The starting design was a nanobody modeled against a largely helical surface of an HPt domain-containing protein from Eubacterium. All structures and binding outcomes described here were computed, and none was measured experimentally.

Target sequence: MNQKKMLMAGIDTCDGIQRFGGNKQLYEKFLYGFLSDPNYSIMLNAINKCDTSSAFQAAHALKGIAGNLSLIELYKNIVPLVELLRNNSTENVNFVLDPVKNSYKAIFDALSE

Starting nanobody: QWQLVESGGGLVQAGGSLRLSCTASGFTVDDALAGWYRQTAGNEREWVALILTNGTLLNADSVKGRFTISRDNAKNTVYLQMNSLKPEDTAVYYCTAIVLITRVGDETYWGQGTPVTVSS

Here is the predicted structure of the unmutated complex.
Amino acid sequence: MNQKKMLMAGIDTCDGIQRFGGNKQLYEKFLYGFLSDPNYSIMLNAINKCDTSSAFQAAHALKGIAGNLSLIELYKNIVPLVELLRNNSTENVNFVLDPVKNSYKAIFDALSE
Amino acid sequence: QWQLVESGGGLVQAGGSLRLSCTASGFTVDDALAGWYRQTAGNEREWVALILTNGTLLNADSVKGRFTISRDNAKNTVYLQMNSLKPEDTAVYYCTAIVLITRVGDETYWGQGTPVTVSS
Repeated sequence: MNQKKMLMAGIDTCDGIQRFGGNKQLYEKFLYGFLSDPNYSIMLNAINKCDTSSAFQAAHALKGIAGNLSLIELYKNIVPLVELLRNNSTENVNFVLDPVKNSYKAIFDALSE
Repeated sequence: QWQLVESGGGLVQAGGSLRLSCTASGFTVDDALAGWYRQTAGNEREWVALILTNGTLLNADSVKGRFTISRDNAKNTVYLQMNSLKPEDTAVYYCTAIVLITRVGDETYWGQGTPVTVSS
């Protein structure tokens, strides 16, 4: 796991390992497990259907996972999306959603290499 | 130490204008997701307007075209310009800010509320 590569993708691996009590192997297991987390897909599908309740629940779960794994760019970008969805609004959602998509893609690509 | 202080509320006749101010201390407003909510008696707080850290402005449909949120980073202040006021806009207006306190942690702060009454 290349620390510089991961940080460029918005993953603070040093902070993440510390959150796992210094257990690098356990952190890496959960980090790569993020590739299988369904919440991003659930969130996108719910937004497309204008189902703000389901979208909020998925976005909120994704925010929690980003916090636990130190996915710092995704966390920063998802905060406003969570608040927009908390307020049952999809008005101009792409302004808050596009940064989330970009952050997620960067993470997914880095972890898939 | 982190506080939001609202001002500018009051009584105004329908069709009038009012400008609310919200001054932050302990953090900078350009680092926060800042905005305005309002609450009428017996109801949940209703979103009015938000300003993102990148400067993007979002308004609720009920106030679109009438209310404008803005930010003055030099004064560490967020504004809500309210034009074409209606009796239905009568509420207590709350400033809010969501601040990243760590790279993966945030806190939400609320002002004390400033009452706005729009008479017919």

Residues are numbered sequentially along each chain, without an antibody numbering scheme. The nanobody's CDR3 covered the target around Ile72 and Tyr75, CDR1 met target Pro80 and Glu83, and CDR2 rested on target Phe95 and Val96. The framework also took part: Tyr37 and Trp47 contacted target Asn87, while Lys64 formed a salt bridge with target Glu91, close to the binder's like-charged Asp61. Each step was compared with the reference, the best design up to that point.

## Step 1

Mutating Val104 to Tyr and Asp106 to Glu in CDR3 greatly reduced predicted binding. Valine had fitted against target Gly67, Ser70, Ile72 and Tyr75, while aspartate formed a salt bridge with target Lys63 and a hydrogen bond with Tyr75. The variant could not be placed reliably, perhaps because the larger side chains crowded this site.

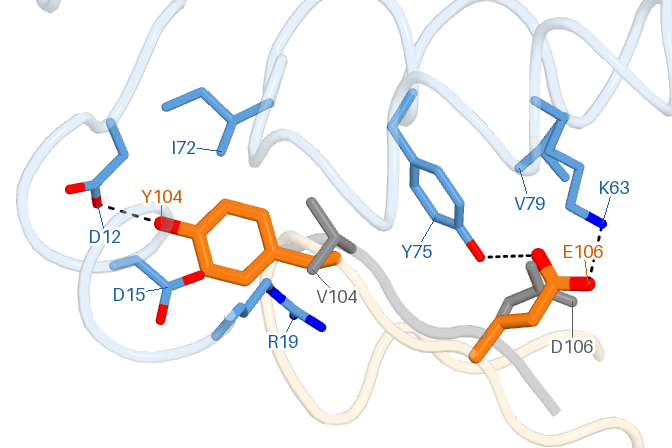
Val104 to Tyr and Asp106 to Glu near target Lys63, Ile72 and Tyr75, with old side chains gray, new ones orange and target residues blue. Only one of the repeated predictions is pictured each time, with dashes for its possible hydrogen bonds; the description keeps to bonds found in a majority of the models.

## Step 2

With Thr56 to Asn in CDR2 and Gly105 to Thr in CDR3, the nanobody was predicted to bind much more tightly and became the reference. The contacts did not explain the gain: position 56 still lay against target Phe95, and position 105 still grazed target Tyr75. Replacing glycine may have stiffened the loop, but neither mutation was tested alone.

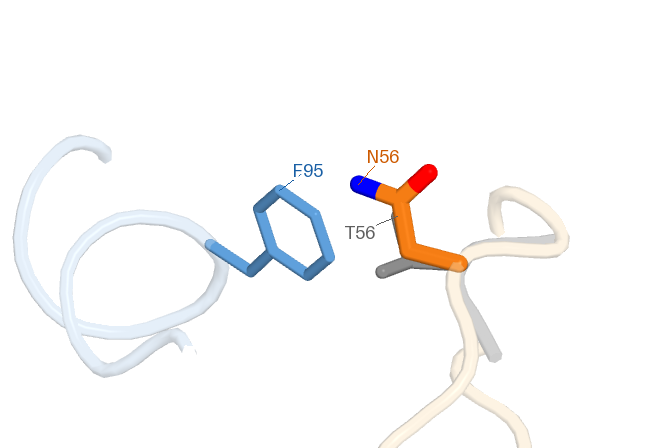
Thr56 to Asn beside target Phe95.

## Step 3

Arg103 to Pro in CDR3 sharply reduced predicted binding. Proline kept the contact with target Ile72 but lost the salt bridge to target Asp12. The missing charge pair, or proline's restricted backbone, may have been responsible.

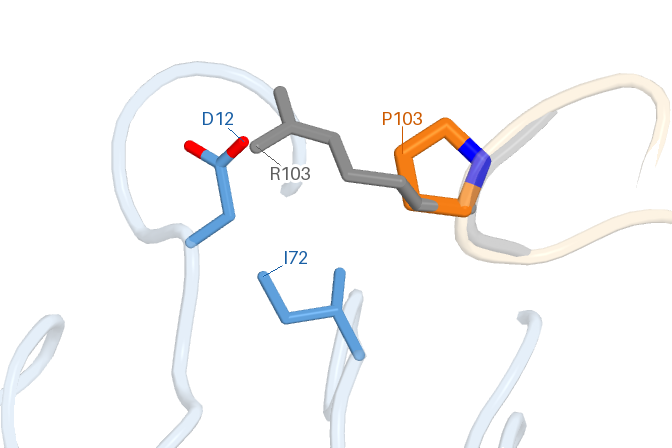
Arg103 to Pro with target Asp12 and Ile72.

## Step 4

Predicted binding was much reduced by Leu100 to Ile in CDR3. Leucine had reached both Tyr75 and Lys76 of the target, whereas isoleucine retained only Tyr75. The two side chains are equal in size, so branching nearer the backbone probably spoiled the fit.

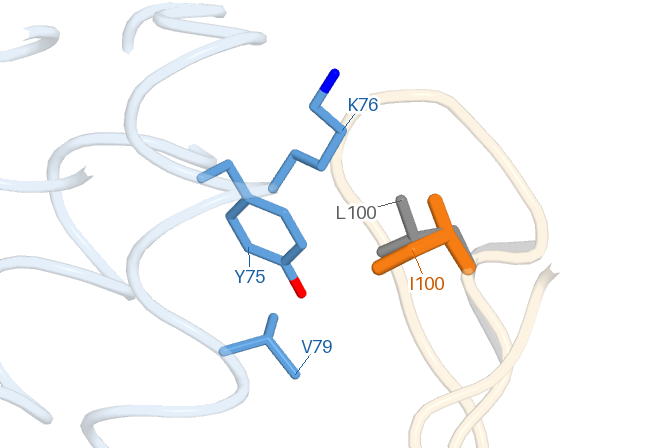
Leu100 to Ile with target Tyr75, Lys76 and Val79.

## Step 5

A variant carrying Leu33 to Met in CDR1 and Leu52 to Val in CDR2 was predicted to bind far more weakly. Leu33 had rested on target Pro80 and Glu83, and Leu52 on target Val96. No dependable pose emerged, although a more flexible methionine and a shorter valine could each have loosened this packing.

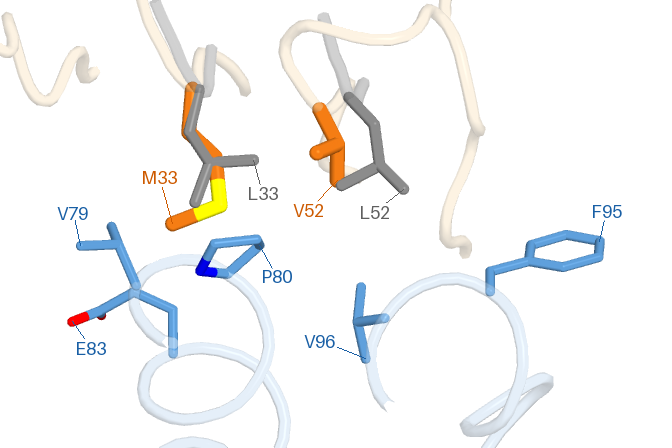
Leu33 to Met and Leu52 to Val, overlaid on the earlier pose, with target Pro80, Glu83 and Val96.

## Step 6

Combining Arg103 to Pro with Val104 to Arg in CDR3 greatly reduced predicted binding and left the pose uncertain. The mutations removed the partner of target Asp12 and put a long, charged side chain where valine had sat against target Gly67, probably with little room to spare.

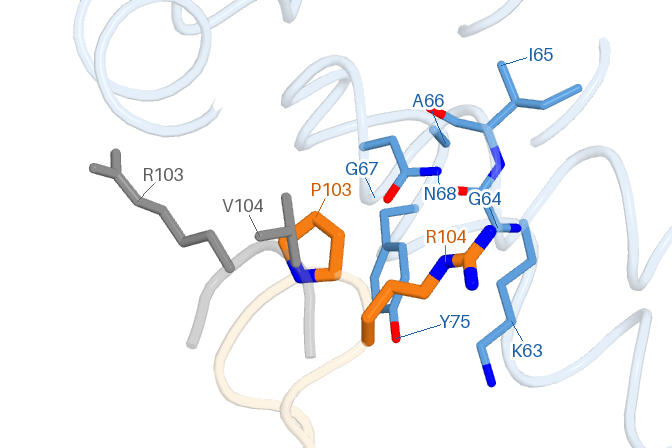
Arg103 to Pro and Val104 to Arg, overlaid on the earlier pose, with target Lys63, Gly67 and Tyr75.

## Step 7

Combining Ala34 to Met in CDR1 with Arg103 to Pro in CDR3 improved predicted binding, and both mutations were carried forward. Pro103 again touched target Ile72 without the salt bridge to Asp12. Because proline alone had been harmful in step 3, the difference pointed to Met34. Neither alanine nor methionine there contacted the target consistently, so the benefit may have come from packing within the nanobody.

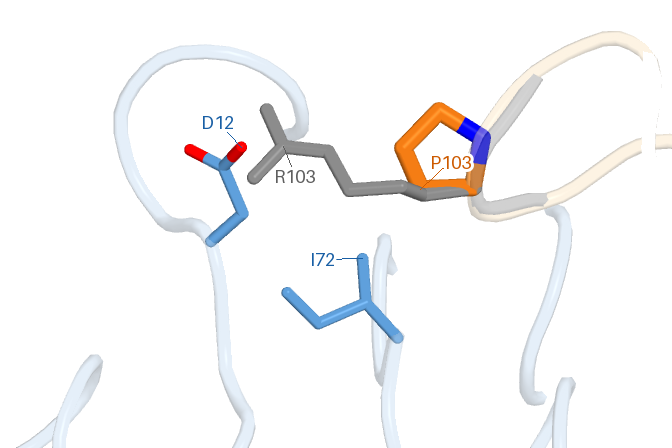
Arg103 to Pro beside target Asp12 and Ile72.

## Step 8

Asn59 to Tyr in CDR2, together with Val104 to Tyr in CDR3, strongly reduced predicted binding. Position 59 only brushed target Glu91 before and after. Tyr104 reached target Asp15 and Arg19, hydrogen bonding to Asp15 and, through the backbone, to target Tyr75, but gave up valine's packing against Ser70, Ile72 and Tyr75. The new contacts may have been a poor exchange for that close fit.

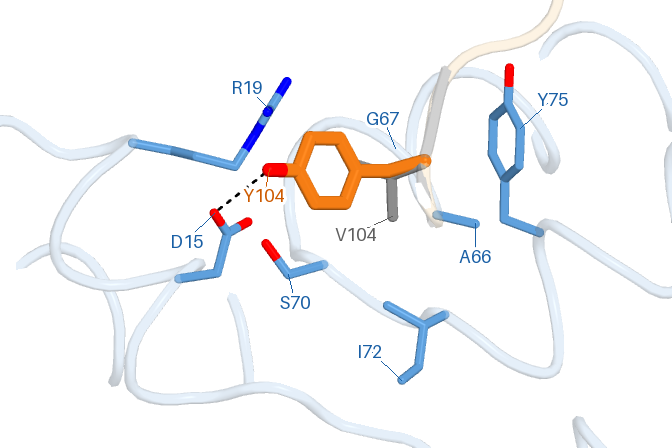
Val104 to Tyr with target Asp15, Arg19, Ile72 and Tyr75.

## Step 9

After the CDR2 mutations Leu52 to Asp and Leu58 to Ile, the nanobody was predicted to bind much more weakly. In the reference, Leu52 lay against target Phe95 and Val96, and Leu58 against target Asn92 and Phe95. The variant had no reliable placement. Burying a carboxylate on this hydrophobic patch was a plausible cause, though isoleucine may have contributed.

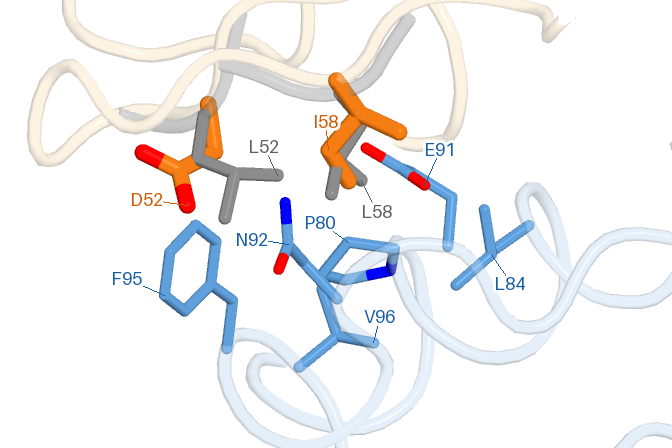
Leu52 to Asp and Leu58 to Ile, overlaid on the earlier pose, with target Asn92, Phe95 and Val96.

## Step 10

Leu50 to Tyr in CDR2 improved predicted binding, giving a new reference. Leucine had scarcely reached target Glu83, whereas tyrosine packed against it. The larger ring probably filled a gap, which apparently outweighed the loss of a contact between framework Trp47 and target Ser89.

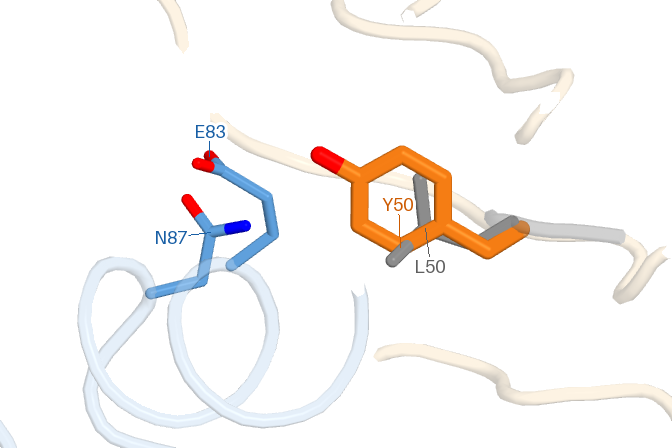
Leu50 to Tyr with target Glu83 and Asn87.

## Step 11

With Leu58 to Ala in CDR2 and Val104 to Tyr in CDR3, predicted binding was greatly reduced, and the nanobody adopted a different pose. Position 58 exchanged light contacts around target Phe95 for target Phe30, while Tyr104 kept only target Ile72 of valine's partners. The shift suggested that the original fit had been disrupted.

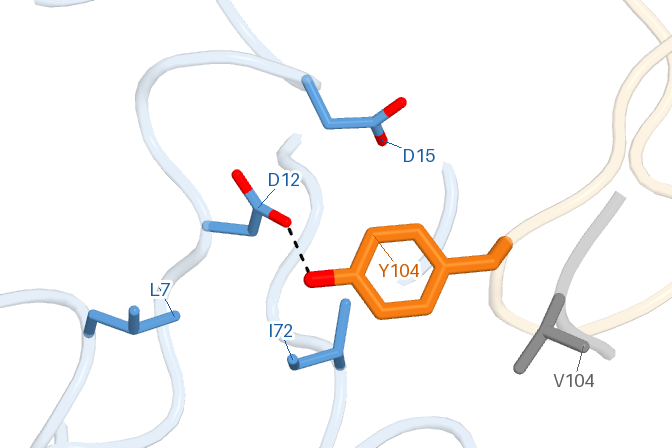
Val104 to Tyr, with the old binder overlaid on the new pose, near target Asp12, Asp15 and Ile72.

## Step 12

Tyr50 to Pro in CDR2 gave a variant predicted to bind far more weakly. The pose changed, taking position 50 from target Glu83 to target Phe20, Leu26 and Phe30. Proline removed the aromatic ring and, lacking a backbone amide hydrogen, may also have distorted the local fold.

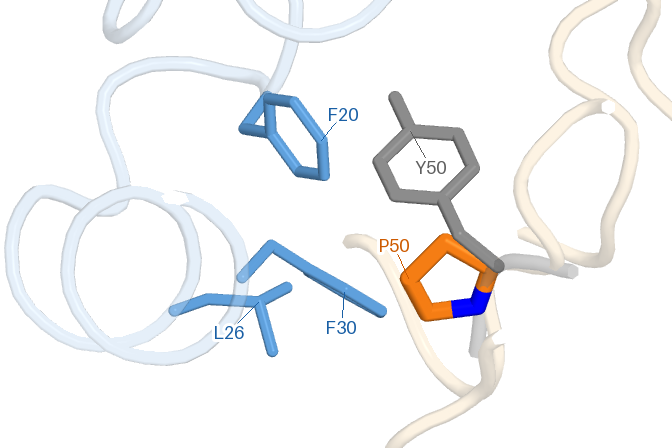
Tyr50 to Pro, with the old binder overlaid on the new pose, near target Phe20, Leu26 and Phe30.

## Step 13

Leu57 to Tyr in CDR2 and Pro103 to Trp in CDR3 together sharply reduced predicted binding. Leu57 had skimmed target Asn92 and Phe95, and Pro103 had rested on target Ile72. Added bulk or lost loop rigidity might have been responsible, but the variant's pose was too uncertain to tell.

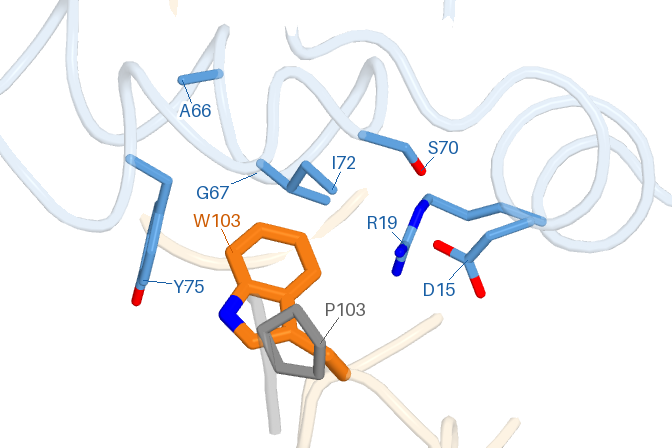
Pro103 to Trp with target Asp15, Arg19 and Ile72.

## Step 14

Leu33 to Phe in CDR1 reduced predicted binding, though less severely. The ring kept target Pro80 and gained Val79 but lost Glu83. Leucine's shape appeared to suit this stretch of helix better than a broad, flat ring.

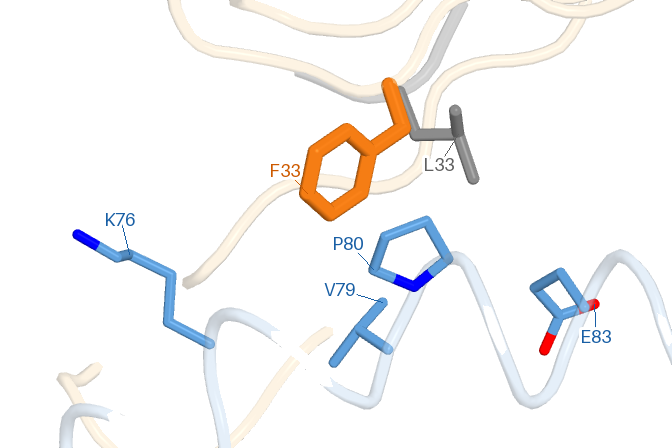
Leu33 to Phe with target Val79, Pro80 and Glu83.

## Step 15

The variant with Asn56 to Met in CDR2 and Thr105 to Ala in CDR3 was predicted to bind more weakly. Position 56 stayed against target Phe95, and position 105 remained marginal to target Tyr75. The backbone hydrogen bond to Tyr75 passed from binder Val104 to Asp106, suggesting a small loop rearrangement, but the loss could not be assigned to either mutation.

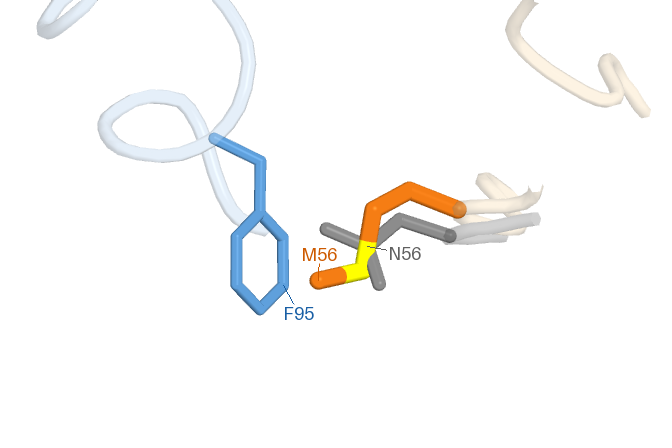
Asn56 to Met beside target Phe95.

## Step 16

Tyr50 to Lys in CDR2 strongly reduced predicted binding. Although lysine could in principle pair with target Glu83, it made only glancing contact with that residue and Asn87. Packing from the ring seemed to matter more here than an opposite charge.

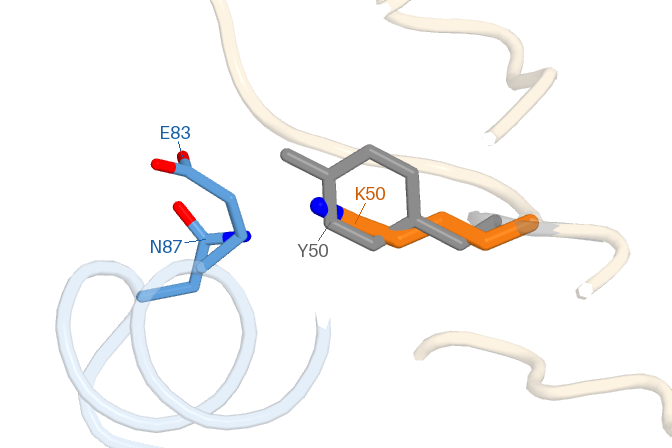
Tyr50 to Lys with target Glu83 and Asn87.

## Step 17

Mutating Val104 to Phe and Asp106 to Leu in CDR3 left predicted binding much reduced, with no trustworthy pose. Leucine could not reproduce aspartate's polar bonds to target Lys63 and Tyr75, and phenylalanine was probably too large for valine's site.

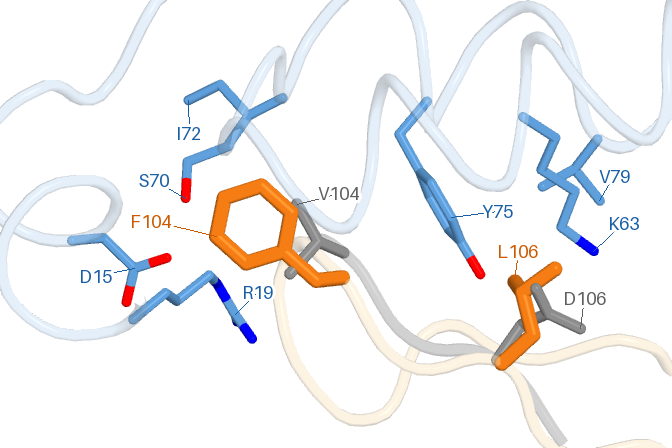
Val104 to Phe and Asp106 to Leu, overlaid on the earlier pose, with target Lys63, Ile72 and Tyr75.

## Step 18

With Tyr50 to Leu in CDR2 and Val104 to Tyr in CDR3, the nanobody was predicted to bind far more weakly. Position 50 lost its hold on target Glu83, although binder Trp47 regained target Ser89. Tyr104 again turned toward target Asp15 and Arg19, and the backbone hydrogen bond to target Tyr75 moved to binder Asp106. Both mutations probably contributed.

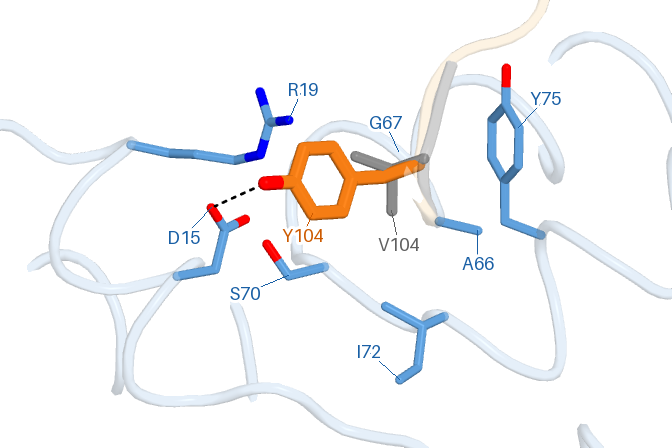
Val104 to Tyr with target Asp15, Arg19, Gly67 and Tyr75.

## The final design and the target's preferences

The best design was that of step 10, which was predicted to bind much more tightly than the start and had a confidently modeled interface. It carried Ala34 to Met, Leu50 to Tyr, Thr56 to Asn, Arg103 to Pro and Gly105 to Thr.

Final nanobody: QWQLVESGGGLVQAGGSLRLSCTASGFTVDDALMGWYRQTAGNEREWVAYILTNGNLLNADSVKGRFTISRDNAKNTVYLQMNSLKPEDTAVYYCTAIVLITPVTDETYWGQGTPVTVSS

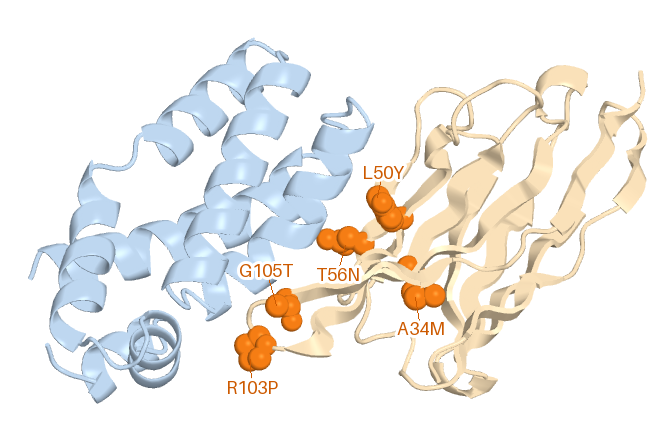
The final complex, with the target pale blue, the binder pale orange and side chains that differ from the start as orange spheres.

In CDR3, the predictions favored a compact valine at 104 beside target Gly67, Ile72 and Tyr75, leucine at 100 against target Tyr75 and Lys76, and aspartate at 106 facing target Lys63. Elsewhere they favored leucine at 33 and an aromatic tyrosine at 50 around target Glu83, and a hydrophobic leucine at 52 on target Phe95 and Val96. Met34 alongside Pro103, and the Asn56 and Thr105 pair, were preferred without making new contacts themselves. Binder Tyr37, Trp47, Lys64 and Ile98 also supported the interface but were never varied.

The predictions disfavored isoleucine at 100, phenylalanine at 33, lysine or proline at 50, and proline at 103 without Met34. Variants with a larger residue at 104, a replacement for Asp106, or a shorter or charged residue at 52 also fared poorly, although each carried a second mutation. Overall, the models favored side chains that fitted the helical surface closely, with added bulk at 50 and a small residue kept at 104.